Student: The target is a Fur family peroxide stress response regulator from Bacillota: MSKQKDILCQLIQDHDGHPSAEELFLICKEKNIKISIATIYRNLNILVQEGKIAKISFSSEPDRYDSRTDSHVHAICDRCHEIEDLNIAGMDEYLKENTHLTIHSYELMIHHTCAKCRKKEALHIQTRL

The starting binder is a nanobody, numbered sequentially along its chain: QVQLVESGGGLVQAGGSLRLSCAASGSISSIDLIGWYRQAPGKQRELVATIFTTGSTYYADSVKGRFTISRDNAKNTVYLQMNSLKPEDTAVYYCRHLQLLRGLFFYYWGQGTQVTVSS

Predicted starting complex, target first:
């Protein structure tokens, strides 16, 4: 059981694009790793509950998974839904100084339209790297 | 490239049945998932069922035992048979094809078909 969870954690860490469960399944198939999509969903839920990965939820897209569980900032393209991590210098200090709260964690999602999507609007093919 | 056309939605009373169709054109590879998602107003789009090109299937817990996904390879068509429909099944249903080619993911979505289940 922990072997399959370890495989999924490693795949999420190695993947550039914050994968969905179905993307993880296809990666497993490409790598000849025998794990069912049902098992992937089950293990992802367990890993989120254990705090080993984080889930990123959307209104109109499948959930994505992140190997980082520390507070950080995501930017999502509203067209292709590609997610990137942002490093905003001084964010932790700014939040502590301006809220006077004992902060355990935060989540921040920035919405934008990426340069690739601005150039690709004539094509109705959604690609995520 | 893959193009998807959905059909079969409509209005049905609770306890009824509908069969959705998703006709696919273009190339389908051995590393692909074809499936159905649904989205009710104000809710997250959720996975309903998927079928891998080799025949493996998956169902969300909310539809397991009531819905059946199948495919007709001769027609390049995937079906969703929806039985024992409930008002909670009311949503726009989307066909989706997910390909993995050379390390890249390609998403193809249909336009959606409305399913409305009246009580």
């Amino acid at each position: 059981m922990s072997k399959q969870k370890d495989i999924l954690c490693q795949l999420i860490q190695d993947h550039d694009g914050h994968p969905s469960a179905e993307e993880l399944f296809l990666i497993c198939k490409e790598k000849n790793i025998k794990i069912s999509i049902a098992t992937i969903y089950r293990n992802l839920n367990i890993l989120v509950q254990e705090g080993k990965i984080a889930k990123i939820s959307f209104s109109s897209e499948p959930d994505r998974y992140d190997s980082r569980t520390d507070s950080h900032v995501h930017a999502i393209c509203d067209r292709c839904h590609e997610i990137e991590d942002l490093n905003i210098a001084g964010m932790d200090e700014y939040l502590k100084e301006n809220t006077h709260l004992t902060i355990h964690s935060y989540e921040l999602m920035i919405h934008h339209t990426c340069a690739k999507c601005r150039k690709k609007e004539a094509l109705h093919i959604q690609t995520r790297l | 490239q893959v193009q998807l056309v959905e059909s079969g939605g409509g209005l049905v009373q609770a306890g009824g049945s509908l069969r959705l169709s998703c006709a696919a054109s273009g190339s389908i590879s051995s590393i692909d998932l074809i499936g159905w998602y649904r989205q009710a107003p104000g809710k997250q789009r959720e996975l309903v069922a998927t079928i891998f090109t080799t025949g493996s299937t998956y169902y969300a817990d909310s539809v397991k035992g009531r819905f059946t996904i199948s495919r007709d390879n001769a027609k390049n068509t995937v079906y969703l048979q929806m039985n024992s429909l409930k008002p909670e099944d009311t949503a726009v249903y989307y066909c989706r094809h997910l390909q993995l080619l050379r390390g890249l993911f390609f998403y193809y979505w249909g336009q959606g078909t409305q399913v409305t289940v009246s009580s």

Where do they meet?

Tutor: The structures and binding effects here are all computed estimates, and none is measured. The site includes a target helix bearing E22, E23, F25, L26, I27, K29 and E30. Binder I31 and L33 in CDR1, F52 in CDR2, and L98, L100 and F105 in CDR3 lie against it, while binder R96 forms a salt bridge with target E22. Binder Y58 rests on target I37, A38 and Y41, and the framework holds the target loop from F58 to P62.

Student: Up, down, or flat: predicted binding after T54D?

Tutor: Up. Binder T54, in CDR2, has no lasting contact, whereas aspartate forms a salt bridge with target K29. Pairing charges beside the hydrophobic patch probably explains the gain. T54D enters the parent sequence, the best design so far, against which each variant is judged.

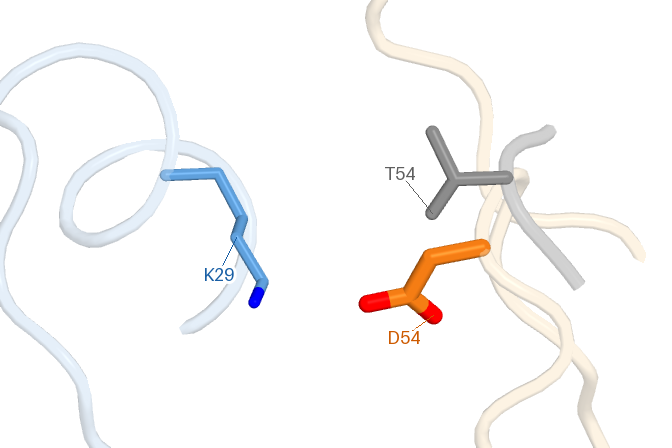
T54D near target K29, with the old side chain gray, the new one orange and the target's residues blue. Here and below, any dashes link polar atoms that lie close in one sampled model; the text counts only contacts that most of the models share.

Student: Is the L100V/F105I variant expected to retain less affinity than the parent sequence?

Tutor: Yes, far less. In CDR3, L100 covers target L26 and E30, and F105 covers E23, L26 and I27. The variant has no reliable placement, so its contacts are unknown. Smaller, beta-branched side chains may fail to reach the helix, but neither replacement can be blamed separately. Both are dropped.

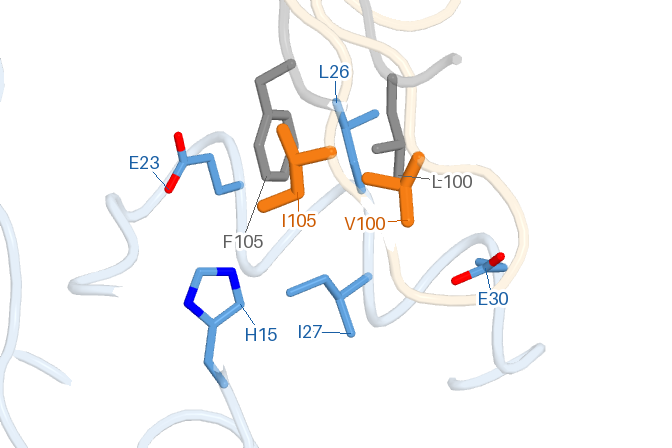
L100V/F105I with target H15, E23, L26, I27 and E30.

Student: Tell me whether T53R affects the modelled binding.

Tutor: It seems to: binding improves. Neither threonine nor arginine at this CDR2 position touches the target consistently, and binder R96 loses its salt bridge with target E22, so the contacts don't explain the gain. T53R joins T54D in the parent sequence.

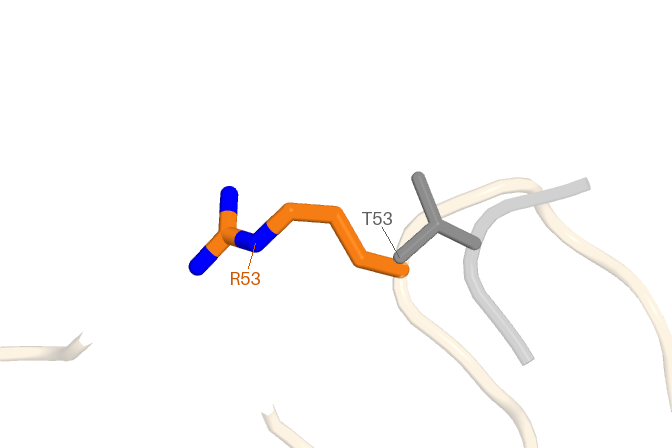
T53R, with no target residue near enough to draw.

Student: Is the Y58D/Y107G variant predicted to bind worse?

Tutor: No, about equally. In CDR2, aspartate gives up the tyrosine's packing against target A38 and Y41, but stays against I37 and hydrogen-bonds to the backbone of I37 and A38. In CDR3, Y107 by now only grazes target C80 and H81, and glycine makes no lasting contact. Hydrogen bonds may make up for lost packing, though the replacements could also offset each other. Neither is kept.

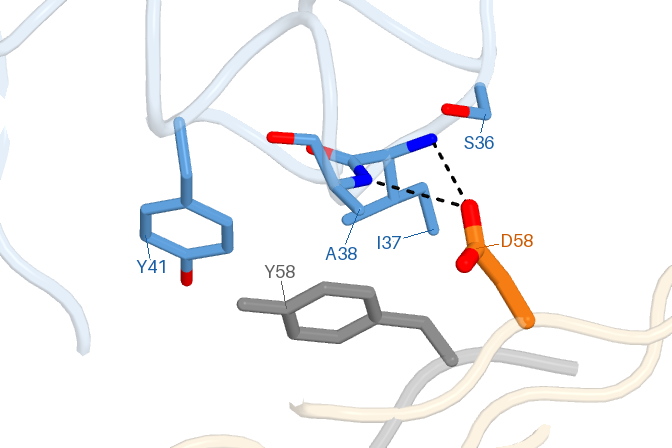
Y58D with target S36, I37, A38 and Y41.

Student: Classify F105Y as likely affinity-enhancing, affinity-reducing, or neutral.

Tutor: Affinity-reducing in the prediction, by a large margin. In the parent sequence, F105 nestles among target H15, E23, L26 and I27. Tyrosine keeps only E23 and I27, and binder Q39 loses a hydrogen bond to target S60. The added hydroxyl may be hard to fit into this largely nonpolar spot. Phenylalanine stays.

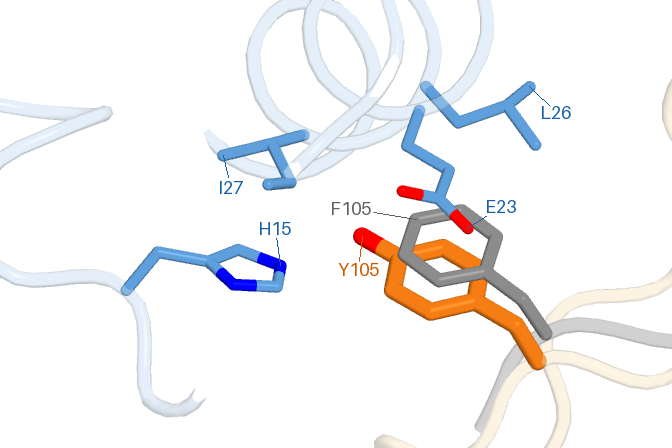
F105Y with target H15, E23, L26 and I27.

Student: What happens to binding in the I31F/F52K variant?

Tutor: It likely goes down sharply. I31 has no persistent contact in the current parent sequence, but F52 lies across target F25, L26 and K29. Lysine would remove that ring and bring a positive charge near K29, while phenylalanine at 31 adds bulk. Either could matter, and with no trustworthy pose for the variant, both explanations are guesses. The pair is discarded.

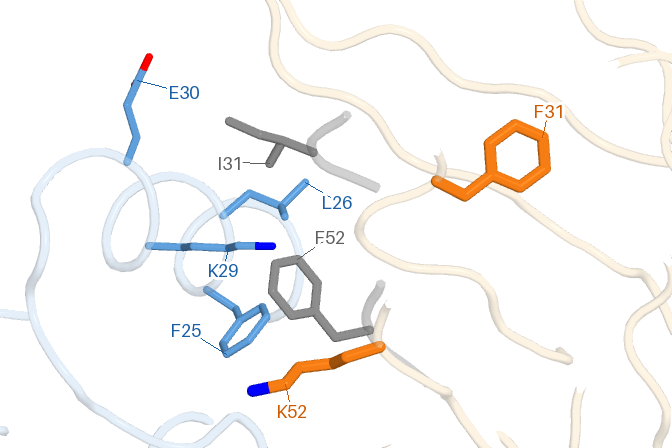
I31F/F52K with target F25, L26, K29 and E30.

Student: Up, down, or flat: computed binding after F105R?

Tutor: Far down. Arginine forms salt bridges with target E23 and E82 and a hydrogen bond to the H18 backbone. However, it abandons the ring's contacts with H15, L26 and I27 and approaches the positive target R64. The binder shifts, pulling its L33 off target F25 and L26 and breaking the hydrogen bond from its Y37 to target E22. The new polar contacts apparently cannot repay those losses, and F105 remains.

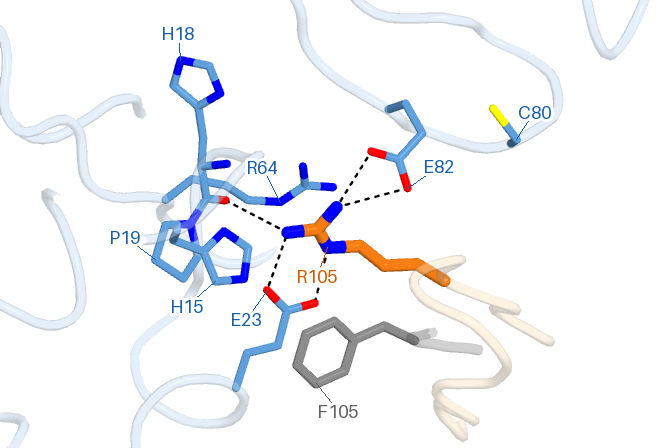
F105R with target residues including H18, E23, R64 and E82.

Student: Does F105L retain less predicted affinity than the parent sequence?

Tutor: Yes, it retains less, though the drop is milder than with tyrosine or arginine. Leucine keeps target E23 but loses H15, L26 and I27. Hydrophobicity alone seems insufficient: the replacements here all suggest a need for phenylalanine's flat, nonpolar ring. The parent sequence is unchanged.

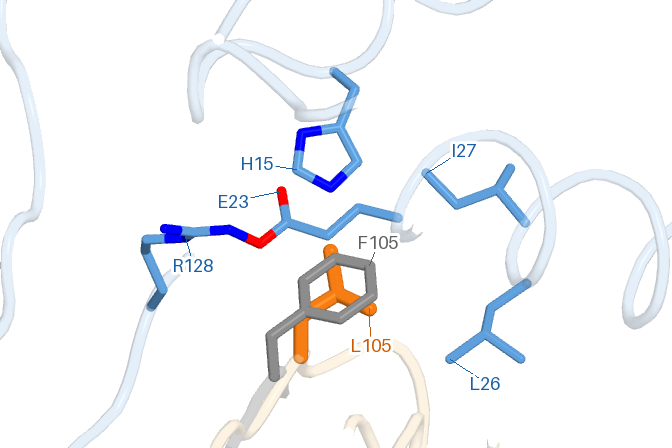
F105L with target residues including H15, E23, L26 and I27.

Student: Tell me whether D32S affects binding in the prediction.

Tutor: It seems to: binding weakens. Both side chains at this CDR1 position only brush target L26. Elsewhere, binder L33 loses target F25 and binder F52 loses L26, while binder T50 and R96 gain polar contacts with target E22. Looser packing on the helix may be responsible, but the link is indirect. D32 is retained.

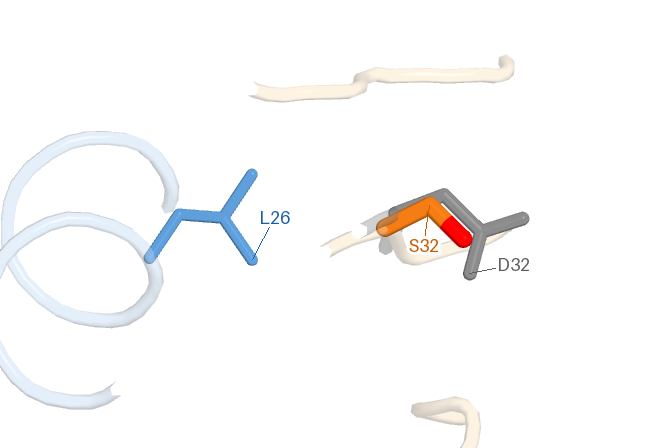
D32S beside target L26.

Student: Is S56D/Y107K expected to bind worse?

Tutor: No, better. S56 in CDR2 has no stable contact, whereas aspartate sits against target S36 and I37 and hydrogen-bonds to the I37 backbone. Such exposed backbone near a helix's start often suits a carboxylate. At 107, lysine trades the tyrosine's faint touch on target C80 and H81 for a salt bridge with E23, despite the like charge of R64 nearby. Either replacement could supply the gain, and both enter the parent sequence.

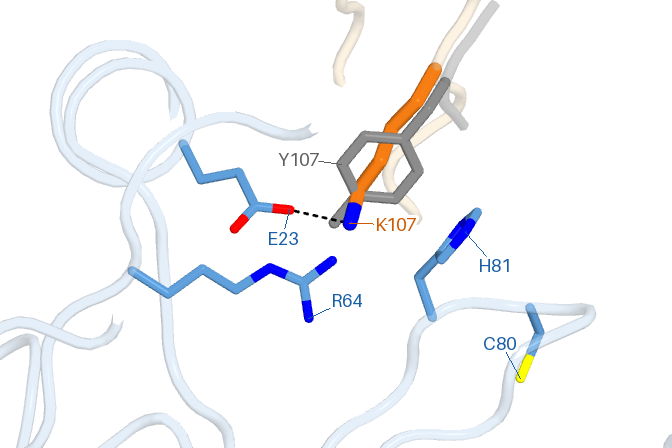
Y107K with target E23, R64, C80 and H81.

Student: Classify D32S/L101V as likely affinity-enhancing, affinity-reducing, or neutral.

Tutor: Neutral, as modelled. Position 32 still skims target L26, and neither leucine nor valine at 101 in CDR3 engages the target steadily. The backbone of binder G103 gains a hydrogen bond to target E30, with no evident benefit. Neither replacement is adopted.

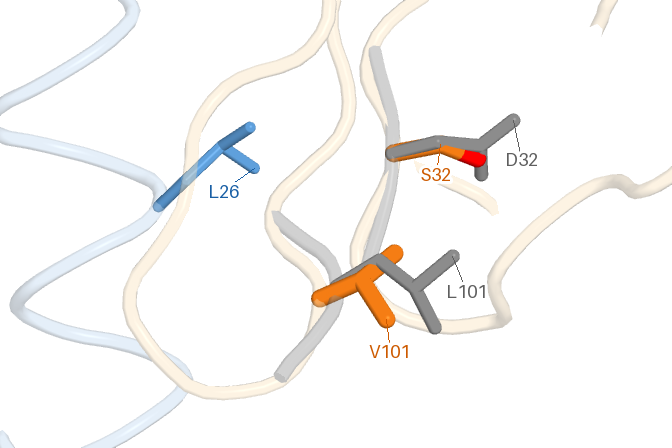
D32S/L101V with target L26.

Student: What happens to binding with I34M?

Tutor: It likely stays put. Neither isoleucine nor methionine at this CDR1 position has a lasting target contact, so exchanging these hydrophobic residues probably leaves the binding surface much as it is. I34 stays.

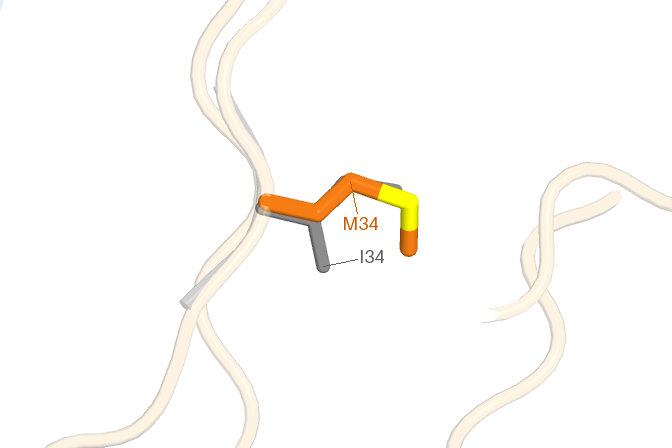
I34M, with no target residue within drawing range.

Student: Up, down, or flat: predicted binding after D32S/I34M?

Tutor: Flat. Serine grazes target L26 as aspartate does, and position 34 remains out of contact. Binder K107 gains packing against target E23 while binder L33 loses L26, changes that may cancel. The parent sequence stands.

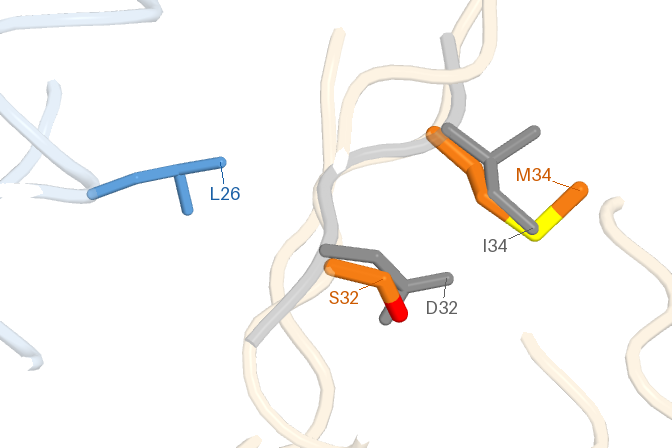
D32S/I34M with target L26.

Student: Does I34M/L101V retain less computed affinity than the parent sequence?

Tutor: No, about the same. Neither position holds the target before or after. Binder G103 gains its backbone hydrogen bond to target E30, and binder K107 leans on E23, but these additions seem to count for little. The pair is set aside.

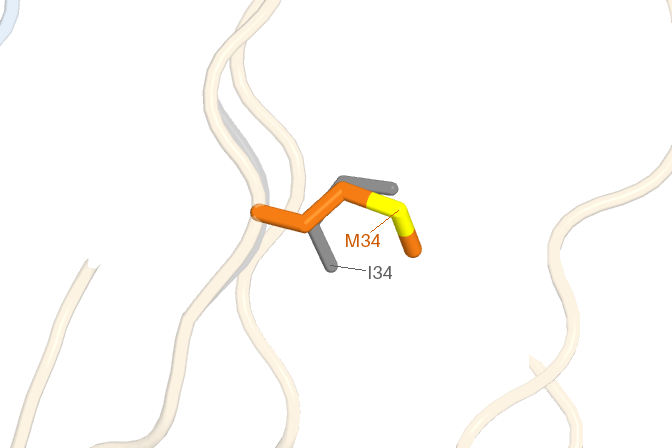
I34M, with no target residue close enough to show.

Student: Tell me whether D32S alone affects predicted binding in the present parent sequence.

Tutor: It doesn't appear to. The marginal touch on target L26 persists, and this time no other contacts change. Its earlier cost, before S56D/Y107K, may therefore depend on the surrounding sequence. It is not carried forward.

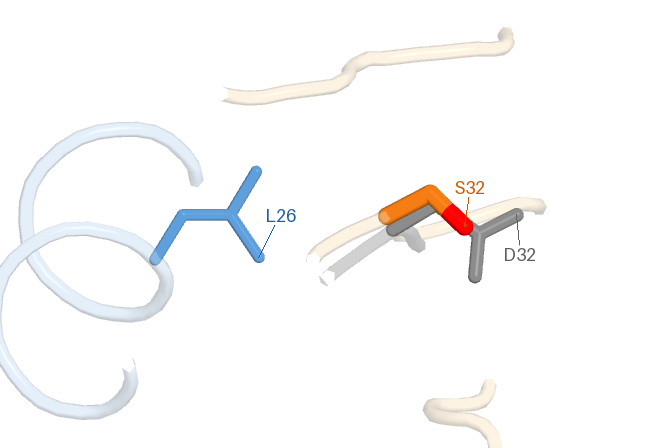
D32S next to target L26.

Student: Which design comes out best overall?

Tutor: The one carrying T53R/T54D/S56D/Y107K: QVQLVESGGGLVQAGGSLRLSCAASGSISSIDLIGWYRQAPGKQRELVATIFRDGDTYYADSVKGRFTISRDNAKNTVYLQMNSLKPEDTAVYYCRHLQLLRGLFFKYWGQGTQVTVSS

It is predicted to bind far better than the starting nanobody, with moderate confidence in the modelled interface.

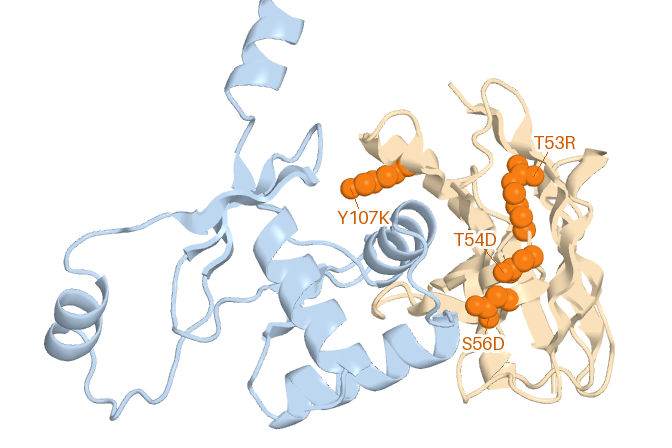
The final complex, with the target pale blue, the binder pale orange and the side chains that differ from the start as orange spheres.

Student: What does this target want from a binder?

Tutor: The predictions favor a hydrophobic cover over the helix around target F25, L26 and I27, supplied by binder I31, L33, F52, L98, L100 and F105. The evidence is clearest for phenylalanine at 105; F52 and L100 are only replaced alongside other residues. In the framework, binder Y37 hydrogen-bonds to target E22, and Q39, Q44, R45 and W109 hold the loop from F58 to P62.

Around that core, the predictions favor complementary polar groups: aspartate at 54 for target K29 and, as a pair, aspartate at 56 for the I37 backbone with lysine at 107 for E23. Arginine at 53 is favored for reasons the contacts don't reveal. Replacements at 32, 34 and 101 offer no predicted gain. Avoid making position 105 smaller, more polar or charged, and be wary of buying salt bridges at the cost of packing on the helix.